User: A lone tryptophan marks a mostly helical site on the DUF4065 domain-containing protein from an unclassified Flavobacterium. How does this 93-residue minibinder meet it?

Target: MENVYAVANEFLELSKNSGKQLTNLQLAKLCYITHGLSLAILNKKAFSEPVEAWKFGPVIPKLYHEFKDFGSNPIDRKATIFDISAFQNKTPEVQDENLKKIILLTWNIYKDVSGPSLVSITHQGNTPWSLTYVPNENKEISDELTLKYYKKFTENLEHELA

Starting binder: DEEDEDEEDERRLDKIILIIIRAILKKVREKPDEGDDSAREELKELLAFLMSIQEVREARSEKGGKEDDPILKELKKLIKEAIELLFEFEDDE

Co-folded model of the target and the binder:
């Protein structure tokens, strides 16, 4: 289990190396999908920070606020945490190799999907977002709902084609 | 027994990755008009991902895995397919 900044920073490194830009909206959705796949495949949370059902889909509030000054513009820096003992900012990194694989998988599936299209995907019926969302309440999306949804997703993939 | 569960989870993860990448490669082969530069860069990224998994699995096989690794076999097939498809795009230039 990592922190959400570490997961986000992996996507931002992939974005930098590929030349594909990421917005705050895209980053939030990619991190959430990573969390769902980690629950379904590894039986582990990708991160401990809560995911909330906002009007435009799943959001991790800690991550949203880190990059909200970019608005709809591409993010061009990594998330940092101030380390008091070292008197400097640290850039969290993912240490779990299987979580890195899930991040790379998520990237390759969705890197060309626009922010609005990712919102549309997460707004579909019977998604964890749709089952949680209440206007103006920003309710937490449970890991139970997220696990159930992505477990069905991965099982369908394994079942459909060898 | 936790180590056995972690290995099972990792094996399942690698199988899911192969299933999804195979589907992506099939889609790239079937979309001729989406811009060759975009498809070429996608193939390079997929190839790098597959090769990183191959490196890890080959290192394990050399250390003590004497039995066949069916995931490694399928992985080698996908790498070959990705390379062949990449050359097709470069030959068109």
């Amino acid at each position: 289990m990592e922190n959400v900044y570490a997961v986000a920073n992996e996507f931002l490194e992939l974005s930098k190396n590929s030349g594909k830009q990421l917005t705050n909206l895209q980053l939030a959705k990619l991190c959430y999908i990573t969390h769902g796949l980690s629950l379904a495949i590894l039986n582990k949370k990708a991160f401990s920070e809560p995911v909330e059902a906002w009007k435009f889909g799943p959001v991790i509030p800690k991550l949203y606020h880190e990059f909200k000054d970019f608005g709809s513009n591409p993010i061009d820096r990594k998330a940092t945490i101030f380390d008091i003992s070292a008197f400097q900012n640290k850039t969290p990194e993912v240490q779990d190799e299987n979580l890195k694989k899930i991040i790379l998988l998520t990237w390759n599936i969705y890197k060309d999907v626009s922010g609005p299209s990712l919102v549309s995907i997460t707004h579909q019926g019977n998604t964890p977002w749709s089952l949680t969302y209440v206007p103006n309440e920003n309710k937490e999306i449970s890991d139970e709902l997220t696990l159930k949804y992505y477990k069905k997703f991965t099982e369908n993939l394994e079942h459909e084609l060898a | 027994d936790e180590e056995d569960e972690d290995e099972e989870d990792e094996r399942r993860l690698d199988k899911i990755i192969l299933i999804i990448i195979r589907a992506i490669l099939k889609k790239v082969r079937e979309k001729p008009d989406e811009g060759d530069d975009s498809a070429r860069e996608e193939l390079k990224e997929l190839l790098a991902f597959l090769m990183s998994i191959q490196e890890v699995r080959e290192a394990r096989s050399e250390k003590g895995g004497k039995e066949d690794d069916p995931i490694l076999k399928e992985l080698k097939k996908l790498i070959k397919e990705a390379i062949e498809l990449l050359f097709e795009f470069e030959d068109d230039e």

Advisor: Every structure and binding effect here is computed, not measured. On binder helix 1, Leu13, Ile16, Ile17 and Ile20 cover a greasy target strip that includes Ile41, Ile102, Leu105, Ile109 and Leu157. Binder Arg12 pairs with target Glu158, and binder Glu10 and Asp14 with target Lys101. From helix 2, Glu45 reaches the target's Trp107 and Lys111.

User: The first step combines R12G, I17M and I24S. Arg12 bonds to target Ala40, Thr154 and Glu158, Ile17 rests on target Lys101 and Leu105, and Ile24 on target Asn108. Does predicted binding drop?

Advisor: Yes, it drops sharply, with no reliable placement of the binder. Losing arginine's bonds to a helix-loosening glycine may contribute, but the three swaps cannot be separated. The start remains the working design.

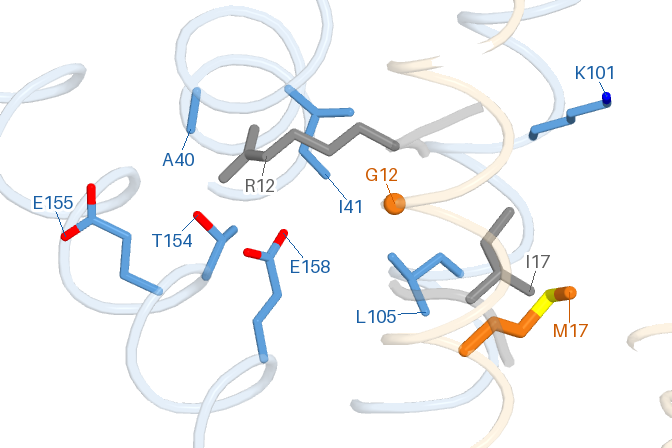
R12G and I17M, with old side chains gray and new ones orange, near blue target residues including Ala40, Lys101, Leu105 and Glu158. The close-ups each come from a single predicted structure, whose polar contacts are dashed; the discussion ignores those that don't recur across predictions.

User: Asp9 lies against target Leu42, while loop residue Gly35 has no lasting contact. Sort D9R with G35Q: stronger binder, weaker binder, or no change?

Advisor: Stronger binder, as predicted, and both swaps enter the working design. Arg9 touches target Leu42 and Asn43, while Gln35 stays clear. Arginine's longer reach may help, though neither swap is isolated.

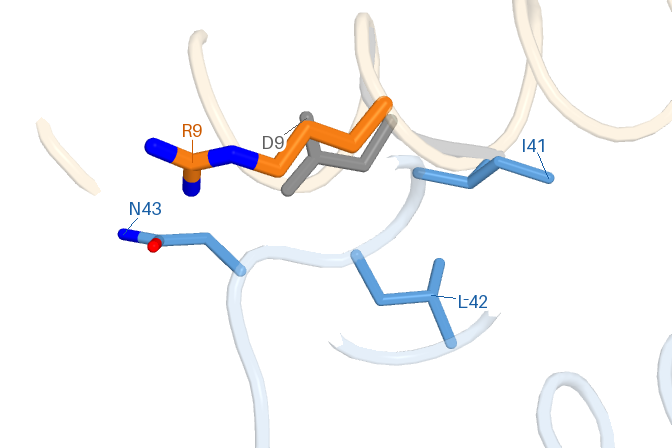
D9R beside target Ile41, Leu42 and Asn43.

User: In this working design, Ile24 no longer touches the target consistently. How does I24N change binding?

Advisor: It boosts predicted binding and is kept. Asn24 hydrogen-bonds to the backbone of target Asn108, and binder Glu42 gains a salt bridge to target Lys111. An amide probably suits this polar edge because it offers a bond that isoleucine cannot.

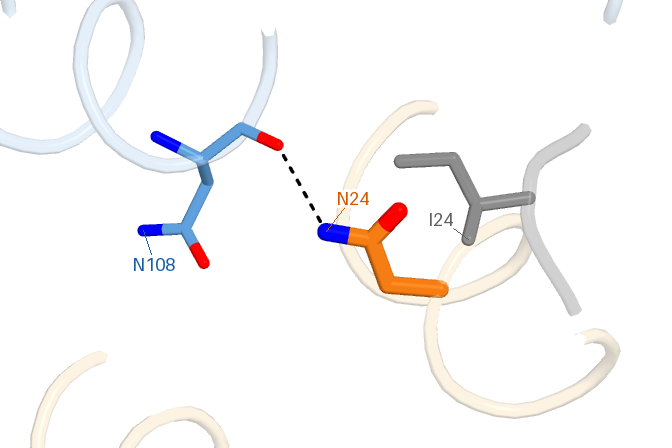
I24N beside target Asn108.

User: Ala39, on helix 2, has no regular target partner. Which way does A39E shift affinity?

Advisor: Downward; predicted affinity drops, so alanine stays. Glu39 finds no partner either, and the contacts do not explain the loss.

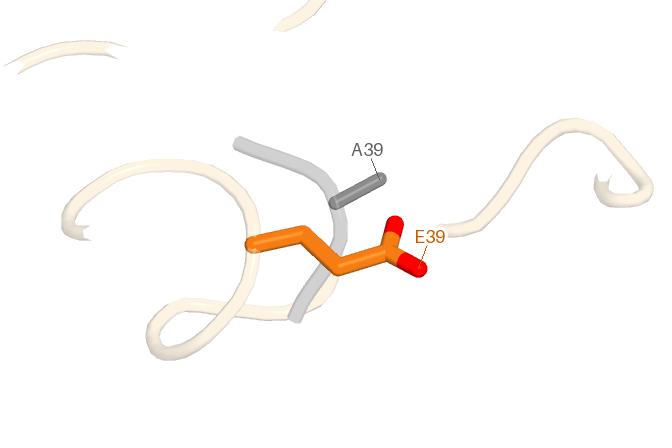
A39E, with no target residue near enough to draw.

User: Ile17 sits against target Lys101 and Leu105. Judge I17L: does binding drop?

Advisor: Yes, modelled binding drops. Leu17 keeps both contacts and adds target Leu104, but hydrogen bonds from binder Arg12 to target Ala40 and binder Glu45 to target Trp107 disappear. The different branching may nudge the helices, costing more than the new contacts repay.

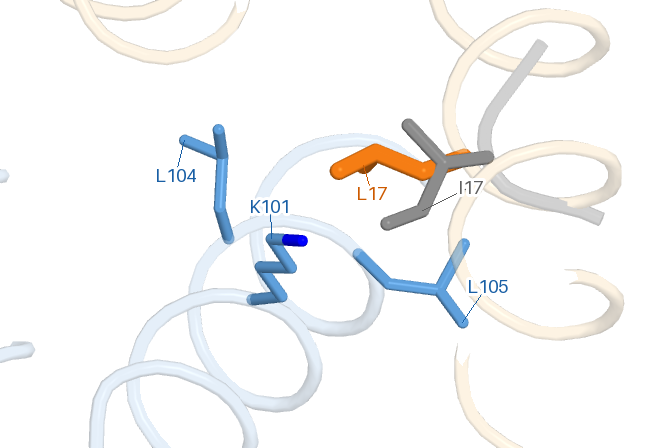
I17L among target Lys101, Leu104 and Leu105.

User: Ile20 nestles among target Leu105, Asn108, Ile109 and Leu157. Is I20A stronger, weaker or unchanged?

Advisor: A far weaker binder, by prediction. Ala20 only grazes target Leu105, so a methyl group seems too small to fill this hydrophobic pocket.

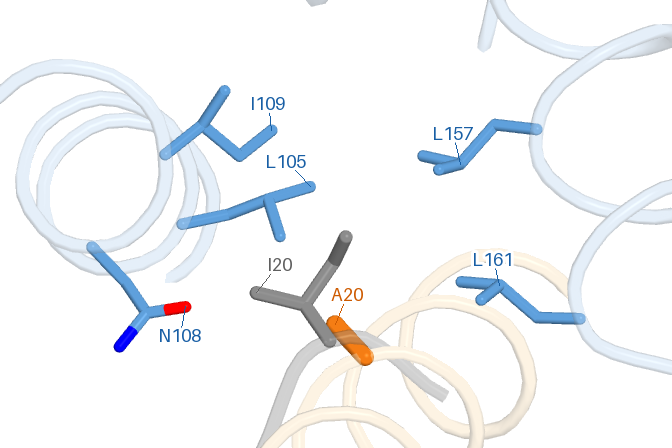
I20A among target Leu105, Asn108, Ile109, Leu157 and Leu161.

User: Asp6 on helix 1 and the loop's Asp33 and Glu34 all lack stable target contacts. What do D6Q, D33N and E34K do together?

Advisor: They boost predicted binding and join the working design. Gln6 just brushes target Asn98, and the others stay clear, so contacts explain little. Trimming this acidic binder's negative charge might help, but no single swap can take credit.

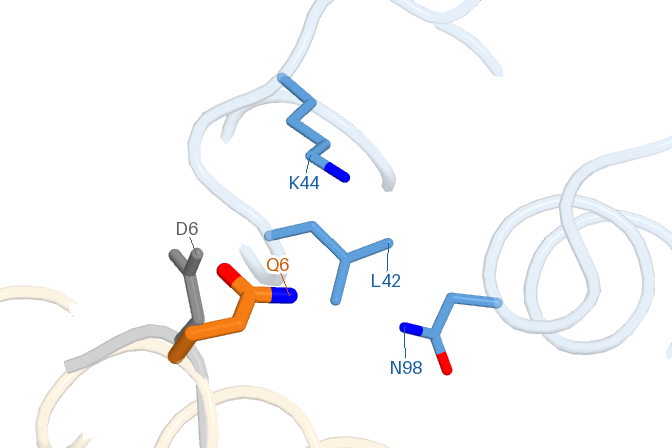
D6Q near target Leu42, Lys44 and Asn98.

User: Gln6 brushes target Asn98, Asp14 pairs with target Lys101, and Ile20 fills its pocket. Predict the direction for Q6T, D14I and I20M.

Advisor: Steeply downward in expected affinity, and no dependable bound arrangement emerges. Isoleucine cannot form the salt bridge, and flexible methionine may fit the pocket poorly, though their shares are unknown.

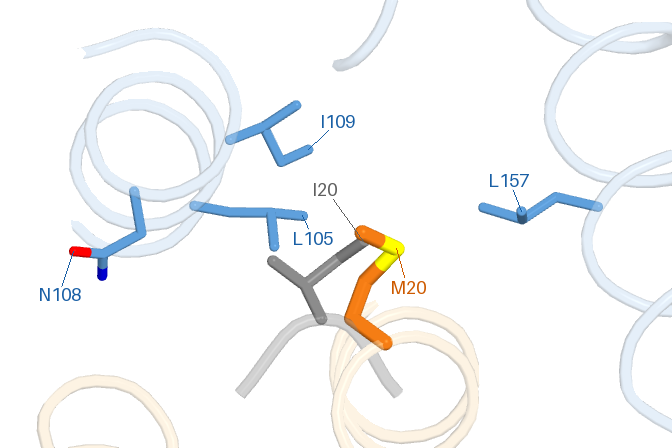
I20M among target Leu105, Asn108, Ile109 and Leu157.

User: Take I20P, again replacing the isoleucine in the pocket by target Leu105. Does binding drop?

Advisor: Yes, predicted binding drops heavily. Pro20 touches target Leu105, Asn108 and Ile109 but misses Leu157, and binder Arg12 loses its bond to target Ala40. Proline lacks a backbone amide hydrogen and probably distorts helix 1.

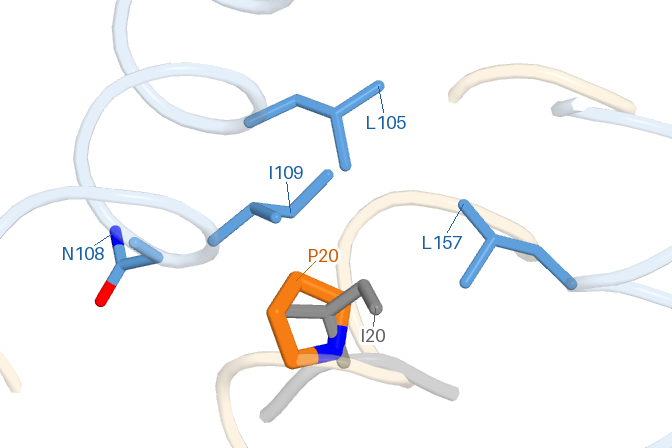
I20P facing target Leu105, Asn108, Ile109 and Leu157.

User: I20V shortens that same pocket residue by one carbon. Stronger, weaker or no change?

Advisor: Essentially no change is predicted, so Ile20 stays. Val20 touches the same target residues as proline, also missing Leu157. That suggests a branched hydrophobe of this size suffices, and that proline's trouble lies in the backbone.

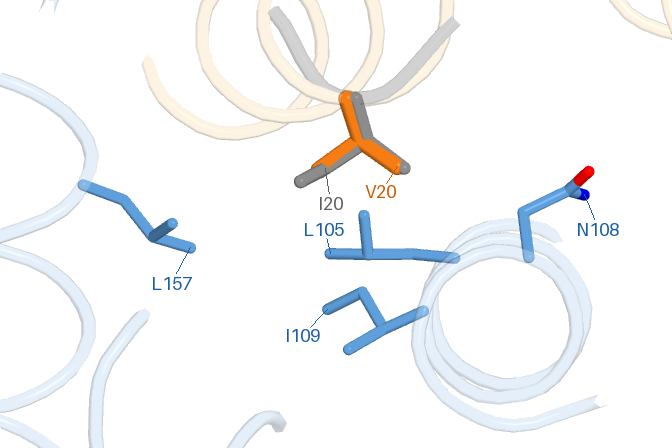
I20V facing target Leu105, Asn108, Ile109 and Leu157.

User: On helix 2, Ser38 has no steady partner, while Glu42 forms a salt bridge with target Lys111 near the like-charged Asp112. How does S38K with E42F change binding?

Advisor: The pair erodes computed binding. Lys38 stays clear, and Phe42 leans on target Lys111 without pairing charges. The lost bridge plausibly outweighs any relief from repulsion, although the swaps come together.

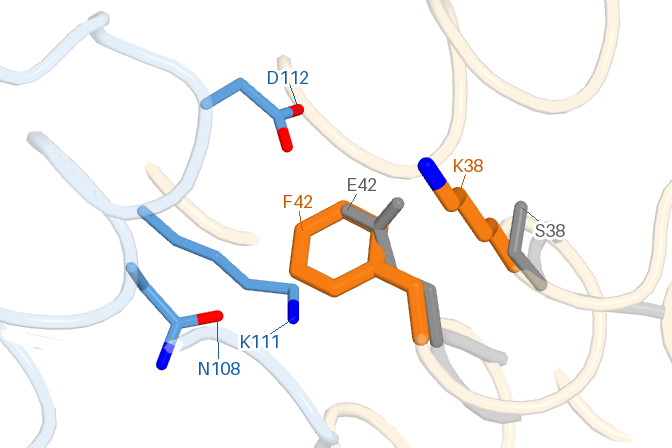
E42F and S38K with target Asn108, Lys111 and Asp112.

User: Glu90 sits in a loop, off the interface. Which way does E90D move affinity?

Advisor: Neither way; predicted affinity is about unchanged, and the swap is left out. Asp90 keeps the charge and likewise engages nothing.

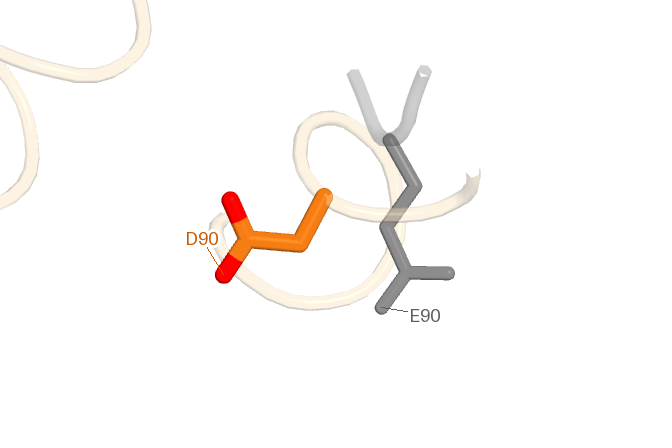
E90D, with no target residue within drawing range.

User: Leu13 tucks against target Ile41, Lys101 and Ile102, and Glu45 pairs with target Lys111. Judge L13Y with E45Y: does binding drop?

Advisor: Yes, greatly, in the prediction, which cannot place the binder with confidence. Tyrosine may crowd the leucine's niche, and at position 45 it removes a salt bridge. Either or both could be responsible.

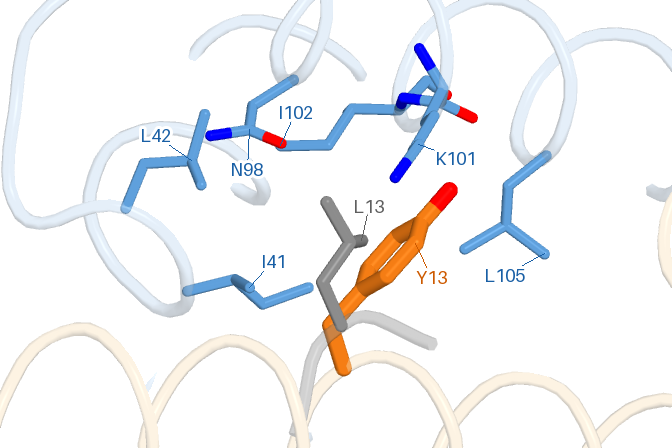
L13Y among target residues including Ile41, Lys101, Ile102 and Leu105.

User: On helix 2, Leu46 skims target Asn108 and Phe49 rests on target Leu104. Where does L46T with F49M belong: stronger, weaker or unchanged?

Advisor: Weaker, as modelled. Thr46 loses touch, Met49 meets target Leu104 and Asn108, and binder Glu42 loses its bridge to target Lys111. Together the swaps may seat helix 2 less well.

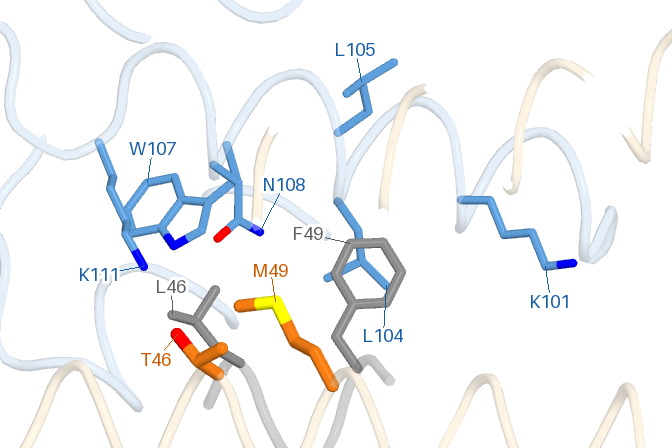
F49M and L46T near target residues including Leu104, Trp107, Asn108 and Lys111.

User: Ile19 lies on target Glu158 and Leu161, Ile21 has no lasting contact, and Glu42 pairs with target Lys111. Explain the effect of I19R, I21L and E42F.

Advisor: They severely erode predicted binding. Arg19 retains only target Leu161, Leu21 reaches target Asn108, and Phe42 gives up the salt bridge. Binder Arg12 also loses its bonds to target Ala40 and Thr154, and binder Ile16 leaves target Ile41, suggesting the combination shifts helix 1.

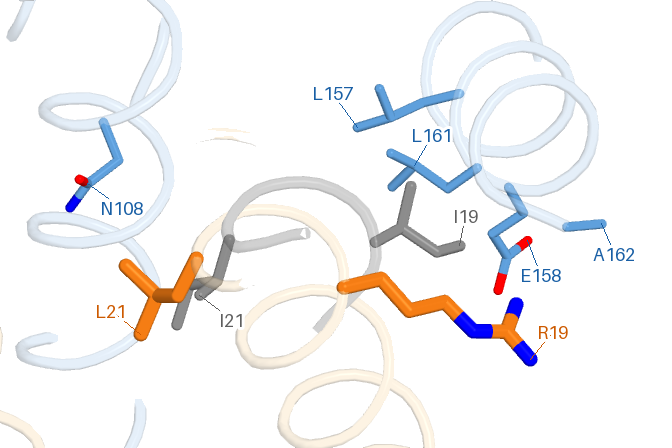
I19R and I21L near target residues including Asn108, Leu157, Glu158 and Leu161.

User: Neither Ser38 nor Val56 on helix 2 holds a target contact. Predict the direction for S38K with V56E.

Advisor: Neither direction; expected affinity stays about level, and the working design stands. Glu56 gains a salt bridge to target Lys101, perhaps redundant because binder Asp14 already pairs there. Lys38 again touches nothing, and its apparent tolerance points toward E42F in their earlier pairing.

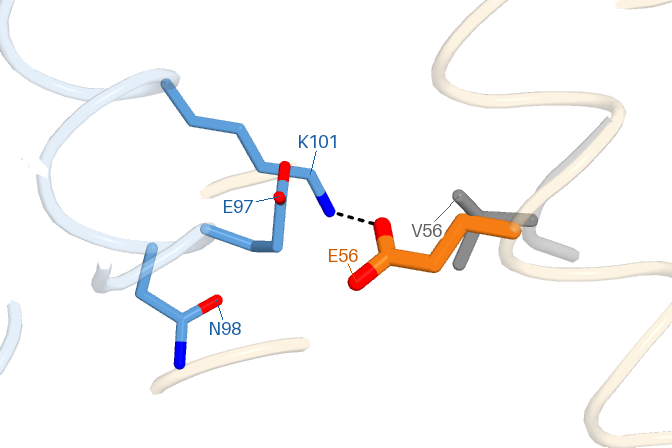
V56E near target Glu97, Asn98 and Lys101.

User: Ile19 touches target Glu158 and Leu161, beside Ile20 in its pocket. Does binding drop with I19R and I20V?

Advisor: No, predicted binding holds roughly steady, and neither is adopted. Arg19 keeps target Leu161 and hydrogen-bonds to the backbone of target Glu158, while Val20 again misses target Leu157. Arginine's long stem may stand in for isoleucine, so I19R alone seems unlikely to explain the earlier triple's decline.

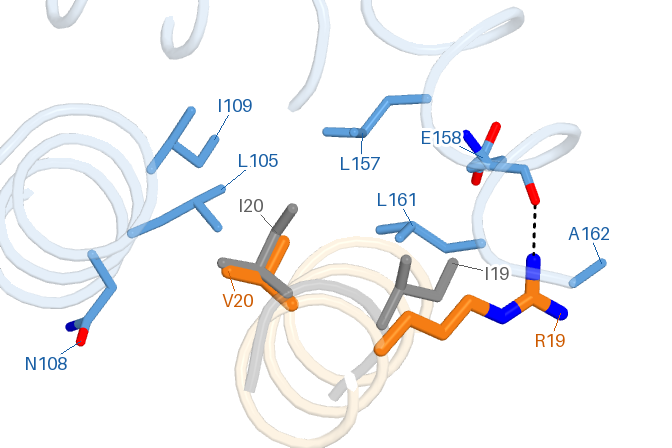
I20V and I19R with target residues including Leu105, Ile109, Glu158 and Leu161.

User: Arg12 hydrogen-bonds to the target's Ala40 backbone and Thr154, and pairs with its Glu158. Sort R12H: stronger, weaker or no change?

Advisor: No real change in predicted binding, so arginine stays. His12 lies against target Glu158 and hydrogen-bonds to it. New contacts from binder Leu13 to target Leu42 and binder Ile16 to target Thr154 may offset the lost bonds.

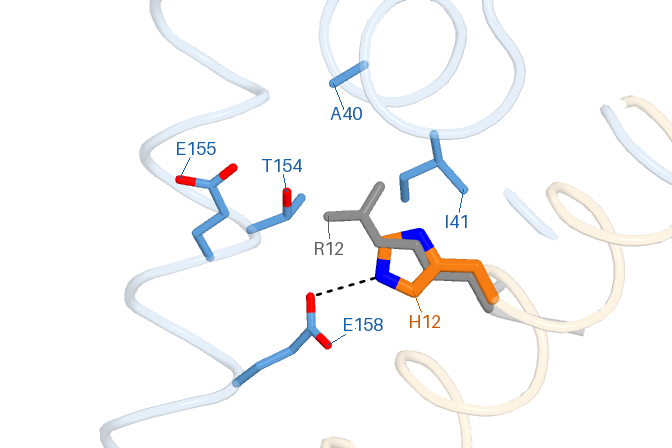
R12H near target residues including Ala40, Thr154 and Glu158.

User: Which design comes out best overall?

Advisor: The one carrying D6Q, D9R, I24N, D33N, E34K and G35Q. It is predicted to bind far better than the start, with a confidently modelled interface.

Final binder: DEEDEQEERERRLDKIILIIIRANLKKVREKPNKQDDSAREELKELLAFLMSIQEVREARSEKGGKEDDPILKELKKLIKEAIELLFEFEDDE

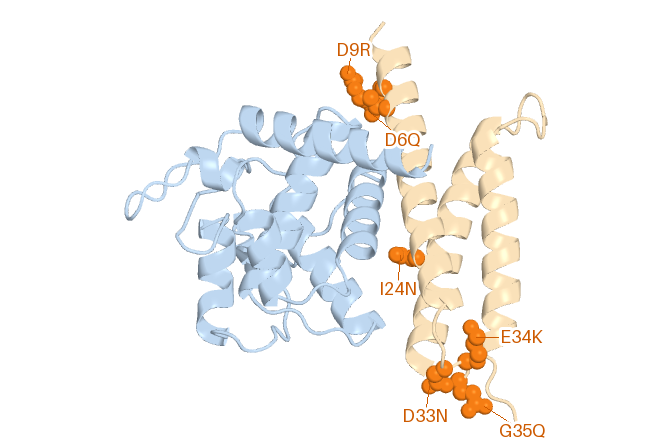
The final complex, with the target pale blue, the binder pale orange and side chains that differ from the start as orange spheres.

User: What does this target want from a binder?

Advisor: The predictions favor an unbroken helix laying aliphatic side chains along the target's greasy strip: binder Leu13, Ile16, Ile17 and Ile20. Position 17 prefers isoleucine to leucine, and position 20 accepts valine but not alanine or proline. On helix 2, Phe49 covers target Leu104.

Around that core they favor polar partners: arginine or histidine at binder position 12 for target Glu158, asparagine at 24 for the backbone of target Asn108, and acids at 14 for target Lys101 and at 42 and 45 for target Lys111. Arginine at 9 and fewer acids outside the interface also accompany gains, though the evidence for these, and for the paired acids, comes from combined swaps.

They argue against emptying the central pocket, kinking helix 1 or putting glutamate at 39, and, less certainly, against tyrosine at 13 or trading salt bridges for hydrophobic bulk.